# Mutations in an antibody Fv designed against a Mycobacterium avium protein

The target was a replication-relaxation family protein from Mycobacterium avium.

Target sequence: MTTPNTGGSDRLHVVLLRLLADHHNALTTAQLRDLATEDLDRVGGVPLVNEVVYRALRTLLRRGTVRRHRSGGRHVQWSLTPSGRAAVHTESRAQ

Starting Fv, numbered sequentially along each of its heavy and light chains: VH: QVQLVQSGAEVKKPGASVKVSCRASGYIFTSHSISWVRQAPGQGLEWMGWINPNTGETDYSQKLQGRVTMTTDTSTNTVYMELRTLQSDDTAVYYCARLNFKYLKGQYHYAMDVWGQGTTVTVSS VL: DVVMTQSPLSLPVTLGQPASISCRSSQSSLGIFARRRLNWFQQGPGQSPRRLIYKASNRASGVPDRFSGSGSGTDFTLKISRVEAEDVGVYYCMQRYGGRDTFGGGTKVEIK

The two are predicted to dock like this:
């Protein structure tokens, strides 16, 4: 029997989806990194790095919960999909 | 200069629907989402939902999901809120409010920064 | 759903005296609720609401420094160091969580 669970950075994934739900405009990886660092209240003031956040966003992209935009700018922007919004609502339920 | 102007007062019977309009001026209509908030007589504020006029995306309070629909008309810079199957406890002043999100170097803040004048909806038999 | 509980419901205050309003979120789960999404609004008599405090402790532009916000986790406080006549009205906390907003029940501040 296999154990298919991939625990990983699940807390970061939840935070990123919530940040995208709380903002109505697409956000860059760097903006999401800064907001996620503030939101997680990192002990010792050690911020997230772009590579960690980008990898988490790539995972969310593969899951279909975010989409990636390249319109007009050099920096990738991210926004929530309908599937991602549904996931946020499920996570927002008490207990 | 930024203004949200709402449609006039409505009197409805139980079971009817109401559609309140909110016309925006003084800014680029698609640059900000619009929230709806209601206030029953002598009661507090109750958030109803928002609509993003750029994408058409909506989200509604869980309480009102299924009874409320928000739409936009970009040719007239207007947001509509429709509440169906009205009951007496839907009697309230209905406000539209502009959402302003500001991101400044790792900091986020949020405001309902401009409010409409309110629309009184009375539901009585 | 998140429930935001304010106290007191009514707060009569003598001019020049301090006022303190509390707000508690029903959301107690670890890592879900952050003070960074806690806002305060003020609604004067017959007026539309206006923003007052964002991120629990930051004053909005044009808000006098006699207003201050504090708190974290599930418990938050709005203080007015010296109440003035123009401070009469109803004060609401609000939490944005997962793209949805929830207001507290309100606290009516009035001059006695």
């Amino acid at each position: 029997m296999t154990t298919p669970n991939t625990g990983g950075s699940d807390r970061l994934h939840v935070v990123l989806l919530r940040l995208l739900a709380d903002h109505h405009n697409a956000l860059t990886t760097a903006q999401l990194r800064d907001l996620a660092t503030e939101d997680l209240d990192r002990v010792g003031g050690v911020p997230l790095v772009n590579e960690v956040v980008y990898r988490a966003l790539r995972t969310l992209l593969r899951r279909g919960t975010v989409r990636r935009h390249r319109s007009g700018g050099r920096h990738v922007q991210w926004s929530l999909t309908p599937s991602g919004r549904a996931a946020v609502h499920t996570e927002s339920r008490a207990q | 200069q930024v203004q949200l102007v709402q449609s006039g007062a409505e009197v409805k019977k139980p079971g009817a629907s109401v559609k309140v309009s909110c016309r925006a001026s003084g800014y680029i209509f698609t640059s900000h989402s619009i929230s709806w908030v209601r206030q029953a007589p002598g009661q507090g504020l109750e958030w109803m939902g928002w609509i993003n006029p750029n994408t058409g995306e909506t989200d509604y309070s869980q309480k009102l999901q299924g009874r409320v629909t928000m739409t936009t008309d970009t040719s007239t810079n207007t947001v509509y809120m429709e509440l169906r199957t009205l009951q007496s406890d839907d009697t309230a002043v209905y406000y539209c409010a502009r959402l302003n999100f500001k991101y400044l170097k790792g900091q986020y803040h949020y405001a309902m920064d401009v409010w409409g004048q309110g629309t009184t909806v009375t539901v009585s038999s | 759903d998140v429930v935001m509980t304010q106290s007191p419901l009514s707060l009569p205050v003598t001019l020049g005296q301090p006022a303190s309003i509390s707000c508690r979120s029903s959301q107690s789960s670890l890592g879900i609720f952050a003070r960074r999404r806690l806002n305060w609004f003020q609604q004067g008599p017959g007026q539309s609401p206006r923003r007052l405090i964002y991120k629990a402790s930051n004053r909005a532009s044009g808000v006098p420094d006699r207003f201050s916000g504090s708190g974290s986790g599930t418990d938050f406080t709005l203080k007015i160091s010296r109440v003035e006549a123009e401070d009469v009205g109803v004060y609401y906390c609000m939490q944005r969580y997962g793209g949805r907003d929830t207001f507290g029940g309100g606290t009516k501040v009035e001059i006695k």

All structures and effects were computed, not measured, and rest on a prediction model's assessment of the interface.

Mutant 1. Heavy D59L and heavy F101P were introduced together. Heavy D59 had formed a salt bridge with target R85 and a hydrogen bond to target H89, while heavy F101 had rested against target D22, H23 and H24. The prediction was that the pair may render the binder far less potent at binding than the starting design. No reliable pose emerged, so the cause was uncertain; removing a charge pair and constraining CDR-H3 with proline were both plausible. The starting Fv remained the working design.

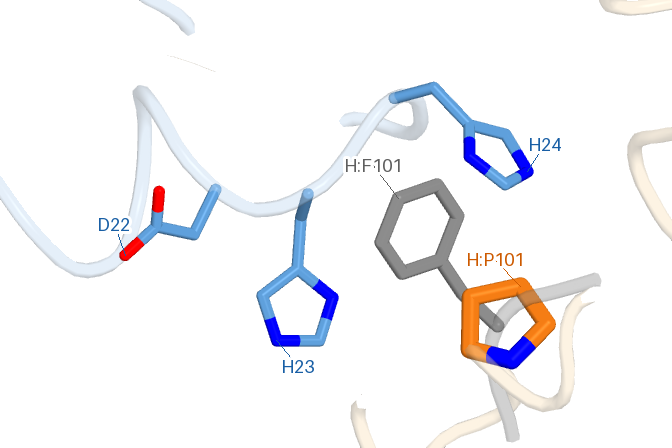
Heavy F101P is shown with target D22, H23 and H24, with the old side chain gray, the new one orange and the target residues blue. Here and below, any dashes link polar atoms that lie close in one sampled model; the text counts only contacts that most of the models share.

Mutant 2. Heavy G106Q was combined with light G99L. Heavy G106 had grazed target D34 and E38, and the backbone of light G99 had hydrogen-bonded to target D22. The mutant was predicted to bind far less tightly than the working design and was dropped. It could not be placed confidently on the target. Either glycine may have allowed a close approach or loop shape that a larger residue could not.

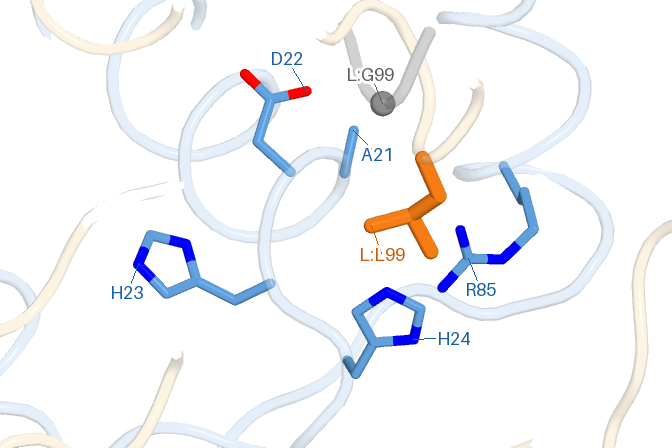
Light G99L is shown with target A21, D22, H23, H24 and R85.

Mutant 3. The mutations were heavy D59S, light K55S and light Y97D. Heavy D59 had engaged target R85 and H89, light K55 had paired with target E38, and light Y97 had contacted target R18 and S92. If tested, this mutant would be expected to come out behind the working design, which was retained. Light D97 formed a salt bridge with target R18, but neither serine held a steady contact, and light R37 lost its bridge to target D39. The new charge pair apparently did not repay those lost.

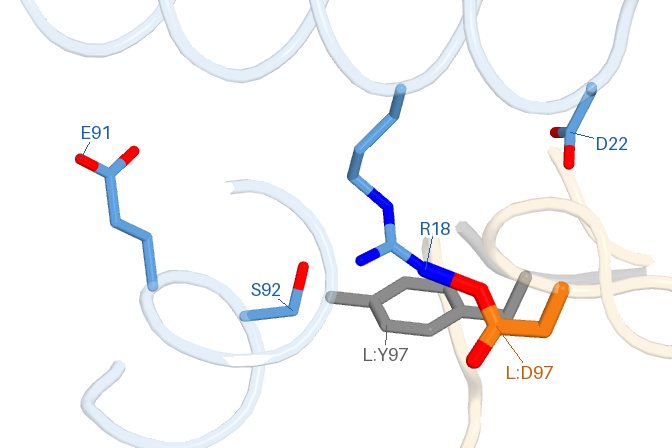
Light Y97D is shown with target R18, D22, E91 and S92.

Mutant 4. Light R96N and light G98L altered CDR-L3, where R96 had lain against target D22 and the G98 backbone had hydrogen-bonded to it. The model indicated that, if both were made, binding would probably be compromised, and the pair was set aside. Light L98 kept the backbone bond and added packing against target R18, A21 and V88, whereas light N96 only skimmed the target. Losing an arginine beside an acidic residue may have outweighed the added packing.

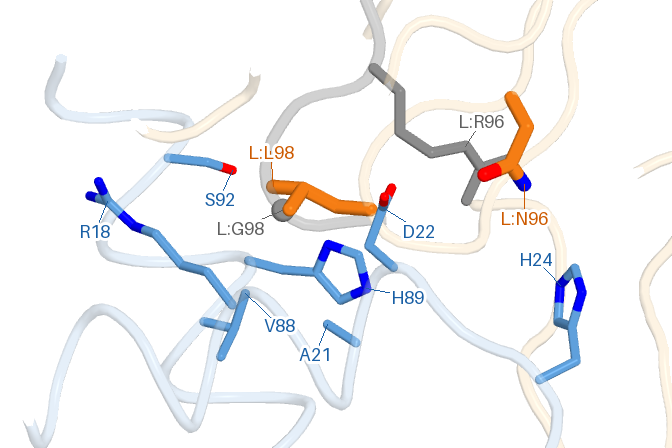
Light G98L and R96N are shown with target residues including R18, A21, D22, H24 and V88.

Mutant 5. Heavy E57D and heavy F101L accompanied light G98L. Heavy E57 had paired with target R85, heavy F101 had covered target D22 to H24, and light G98 had bonded to target D22. With these mutations in the sequence, predicted affinity was essentially unchanged, and the working design stood. Heavy D57 paired with target R67 instead, heavy L101 made only marginal contact, and light L98 lay against target R18 and V88. Gains and losses may have cancelled.

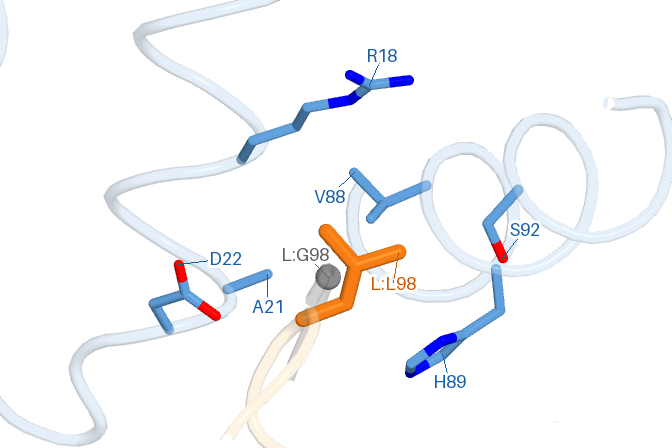
Light G98L is shown with target R18, A21, D22, V88, H89 and S92.

Mutant 6. Heavy L99E and heavy N100Y altered CDR-H3, where L99 had brushed target H24 and N100 had made no lasting contact. The computed binding call was a gain, and both entered the working design. Heavy E99 hydrogen-bonded to target H24, as did the light G99 backbone, while heavy S33 let go of that histidine. Heavy Y100 held no steady contact. A carboxylate plausibly suited the polar imidazole better than leucine had, although an indirect contribution from the tyrosine could not be excluded.

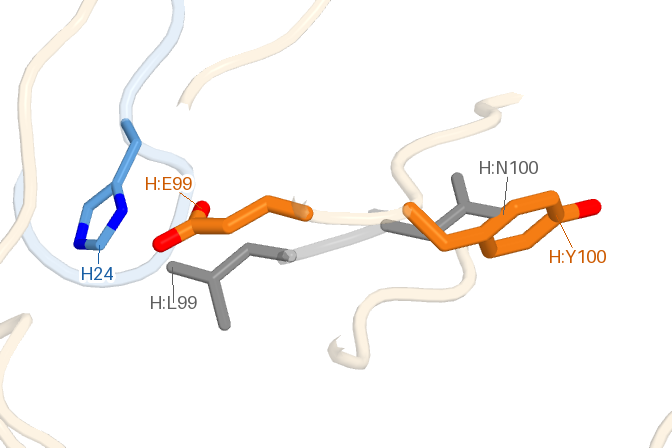
Heavy L99E and N100Y are shown with target H24.

Mutant 7. Light G98L was made alone, replacing the glycine whose backbone had bonded to target D22. The model suggested that it may render the binder more potent at binding than the working design, and it was carried forward. The leucine packed against target R18 and V88, while its backbone bonded to target D22 and H89. It probably covered a nonpolar patch formed by the valine and the arginine's aliphatic stem. This suggested that the companion mutations had masked its benefit in mutants 4 and 5, though the background had since changed.

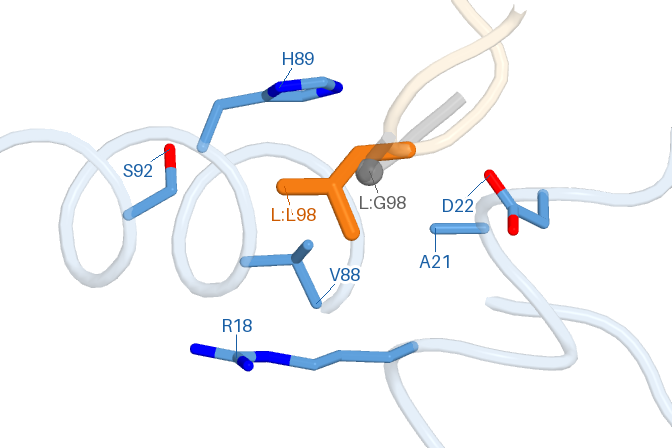
Light G98L is shown with target R18, A21, D22, V88, H89 and S92.

Mutant 8. Heavy D59R was paired with light R96S. Heavy D59 had engaged target R85 and H89, and light R96 had touched target D22 and hydrogen-bonded to target H24. The modelled complex held together far less tightly than that of the working design, and neither mutation was kept. Heavy R59 put a positive charge beside target R85, and light S96 had no stable contact. Turning attraction into repulsion was a likely cause, inseparable here from the loss of the light-chain arginine.

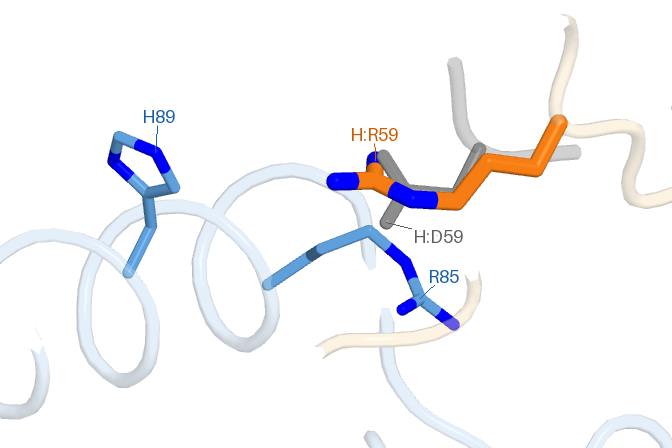
Heavy D59R is shown with target R85 and H89.

Mutant 9. The mutations were heavy Y110E and light R37Y. Heavy Y110 had lacked a steady contact, whereas light R37 had formed a salt bridge with target D22. In a test, the pair would be expected to come out ahead of the working design, and it was adopted. Heavy E110 hydrogen-bonded to the backbone of target H24 and N25 and to the N25 side chain; heavy S33 and E99 also gained bonds to that asparagine. Light Y37 lay against target D22 and H23. The richer network around this target loop probably outweighed the lost salt bridge.

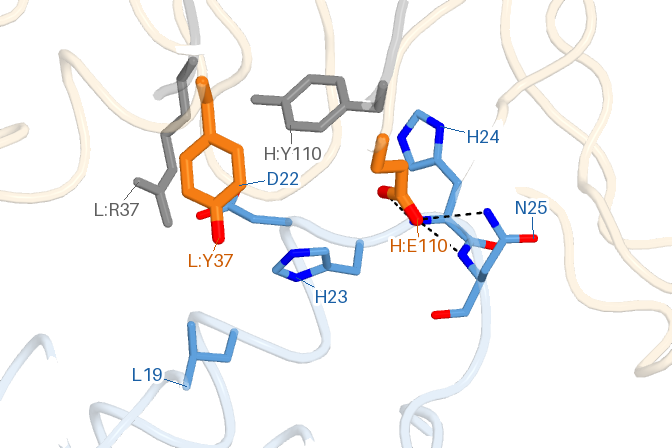
Heavy Y110E and light R37Y are shown with target L19, D22, H23, H24 and N25.

Mutant 10. Heavy H32Y was combined with heavy T55N. The histidine had grazed target N25, and the threonine had leaned on target H69. If both were made, binding would probably be little affected, according to the model, so the working design stayed. Heavy Y32 still only grazed target N25, and heavy N55 brushed target S79. Both positions appeared peripheral.

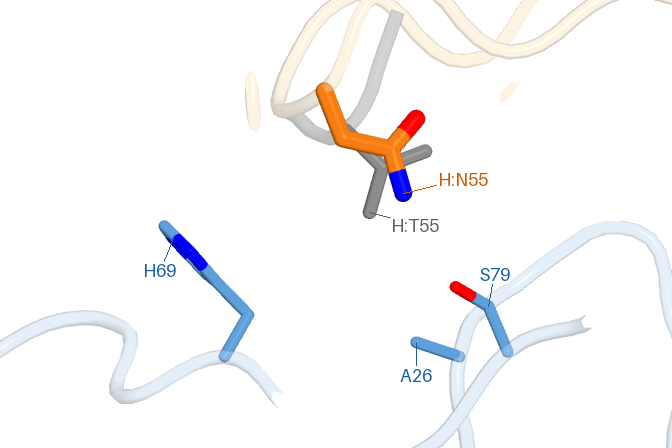
Heavy T55N is shown with target A26, H69 and S79.

Mutant 11. Heavy E57V, heavy F101V and light R36N were made together. Heavy E57 had paired with target R85, heavy F101 had by now settled against target N25, L27 and Q31, and light R36 had formed salt bridges with target E38 and D39. Once these were in the sequence, predicted affinity was higher, and all were carried forward. Heavy V57 made only glancing contacts, heavy V101 stayed against target N25, and light N36 had no steady partner. These local changes did not explain the gain. Elsewhere, light I32 reached target R42 and V43, and heavy Y108 met target Q31, suggesting that the loops had settled more favorably.

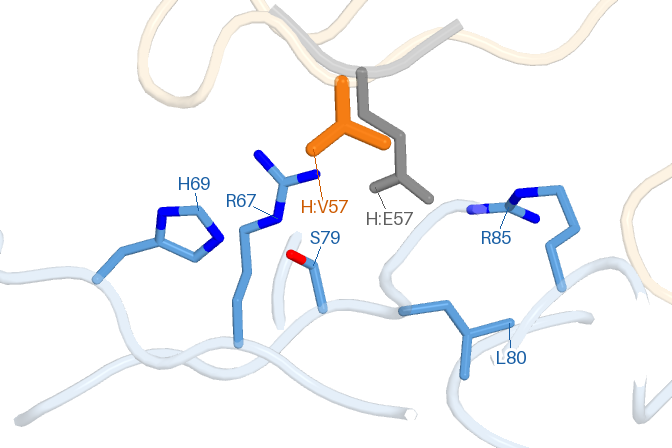
Heavy E57V is shown with target R67, H69, S79, L80 and R85.

Mutant 12. Heavy S35D accompanied light L98P. Heavy S35 had hydrogen-bonded to target H24, while light L98 had packed against target R18, A21, V88 and H89 and bonded through its backbone to target D22. The computed binding call was a loss, and the mutant was discarded. Heavy D35 preserved the histidine bond, but light P98 retained only the packing against target V88. Proline's shorter reach and lack of a backbone NH offered a likely explanation, though the added charge may also have mattered.

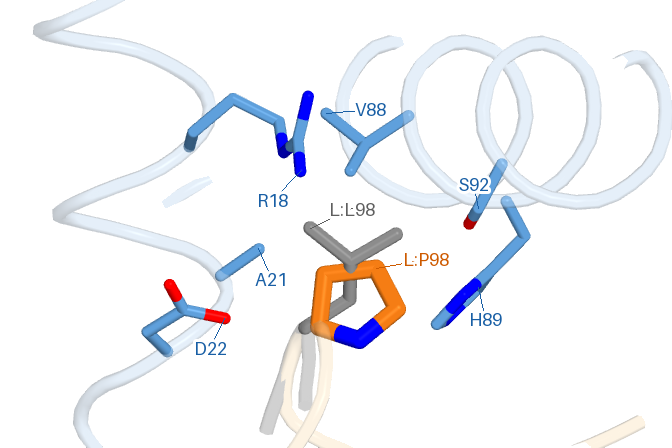
Light L98P is shown with target R18, A21, D22, V88, H89 and S92.

Mutant 13. The mutations were heavy S33G and heavy G106D. The serine had packed against target H24 and hydrogen-bonded to its backbone and to target N25; the glycine had just reached target D34. The prediction was that these may leave the binder far less potent at binding than the working design, and neither was retained. Heavy G33 kept only its backbone bond to target N25, and heavy D106 sat near the like-charged target D34. A thinner hydrogen-bond network and repulsion could both have contributed.

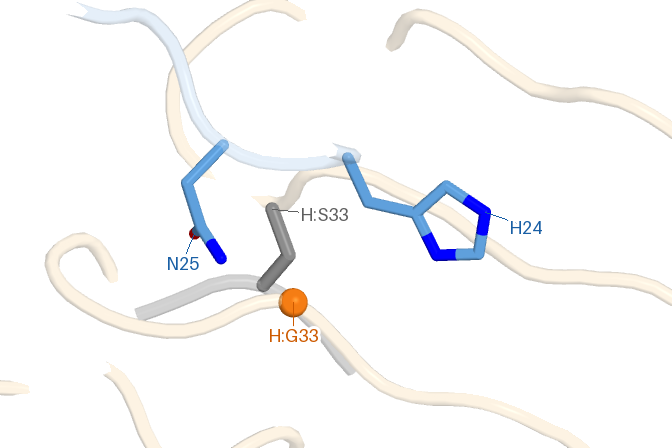
Heavy S33G is shown with target H24 and N25.

Mutant 14. Heavy W50Q and heavy E110H were combined with light D101Y. Heavy W50 had packed against and hydrogen-bonded to target H24, heavy E110 had engaged target H23 to N25, and light D101 had skimmed target H24. The modelled complex was far less tightly bound than that of the working design, which was kept. Heavy Q50 maintained both kinds of contact, but heavy H110 only brushed target D22 and H23, and light Y101 had no steady partner. Heavy S33 also lost bonds to the target loop, so disruption of the network around heavy E110 seemed the likeliest cause.

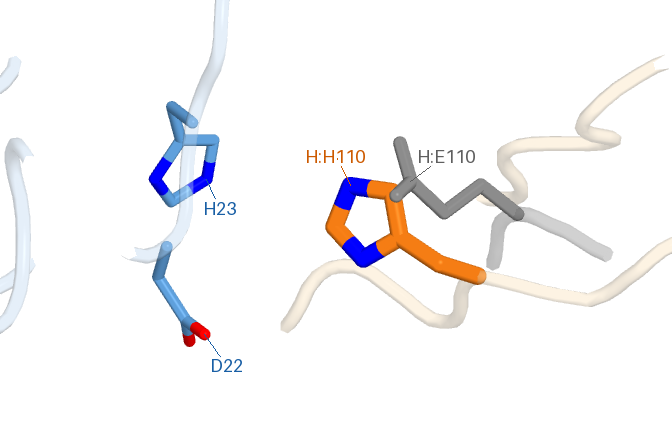
Heavy E110H is shown with target D22 and H23, with the old binder laid onto the new pose.

Mutant 15. Heavy N52I was paired with light Y97F. Both original residues had made only faint contacts, the asparagine with target H24, N25 and A26, and the tyrosine with target R18, D22 and S92. If tested, this mutant would be expected to fall far behind the working design, and it was not adopted. The replacements also made faint contacts, which did not explain so large an effect. Heavy E99 and light I32 lost backbone bonds to target N25 and R42, respectively, hinting that the removed polar groups had helped position the binder's loops.

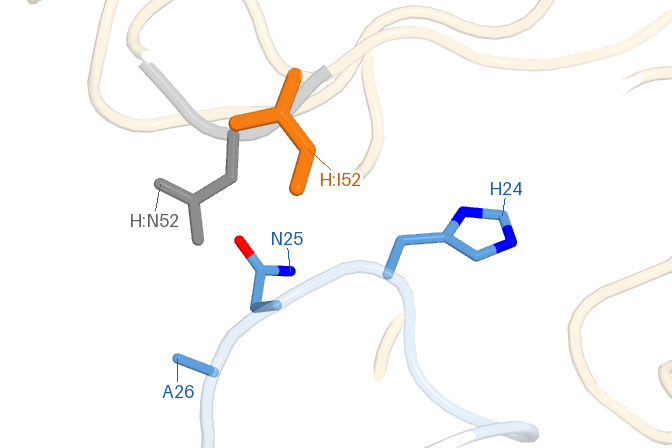
Heavy N52I is shown with target H24, N25 and A26.

The best design overall was mutant 11, predicted to bind far better than the start, with a confidently modelled interface. It carried heavy E57V, L99E, N100Y, F101V and Y110E, and light R36N, R37Y and G98L.

Final sequence: VH: QVQLVQSGAEVKKPGASVKVSCRASGYIFTSHSISWVRQAPGQGLEWMGWINPNTGVTDYSQKLQGRVTMTTDTSTNTVYMELRTLQSDDTAVYYCAREYVKYLKGQYHEAMDVWGQGTTVTVSS VL: DVVMTQSPLSLPVTLGQPASISCRSSQSSLGIFARNYLNWFQQGPGQSPRRLIYKASNRASGVPDRFSGSGSGTDFTLKISRVEAEDVGVYYCMQRYLGRDTFGGGTKVEIK

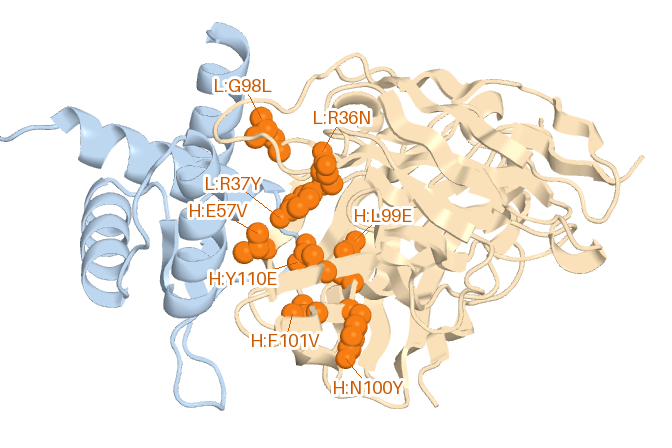
The whole final complex is shown with the target pale blue, the binder pale orange and the side chains that differ from the start as orange spheres.

The predictions favored a binder that surrounded the target's H23 to N25 loop with hydrogen-bonding partners: glutamates at heavy 99 and 110, serines at heavy 33 and 35, tryptophan at heavy 50 and arginine at light 96. Tyrosines at heavy 108 and light 37 added packing against target H23. On the neighboring helices, they favored an aspartate at heavy 59 facing target R85 and a leucine at light 98 against target R18 and V88, the only substitution whose benefit was isolated. The backbone of light L98 and G99 held target D22, while light I32 and F33 supplied nonpolar packing and light R35 paired with target D22 and D39. Not every salt bridge was needed, since those from heavy E57, light R36 and light R37 were given up in improved mutants.

Although the evidence came from combined mutations, the predictions argued against placing like charges beside target R85 or D34, removing the acid at heavy 59 or 110, shortening light R96 or heavy S33, and putting proline at heavy 101 or light 98. They also favored keeping the glycines at heavy 106 and light 99, and the polar groups of heavy N52 and light Y97, even where direct contact with the target was slight.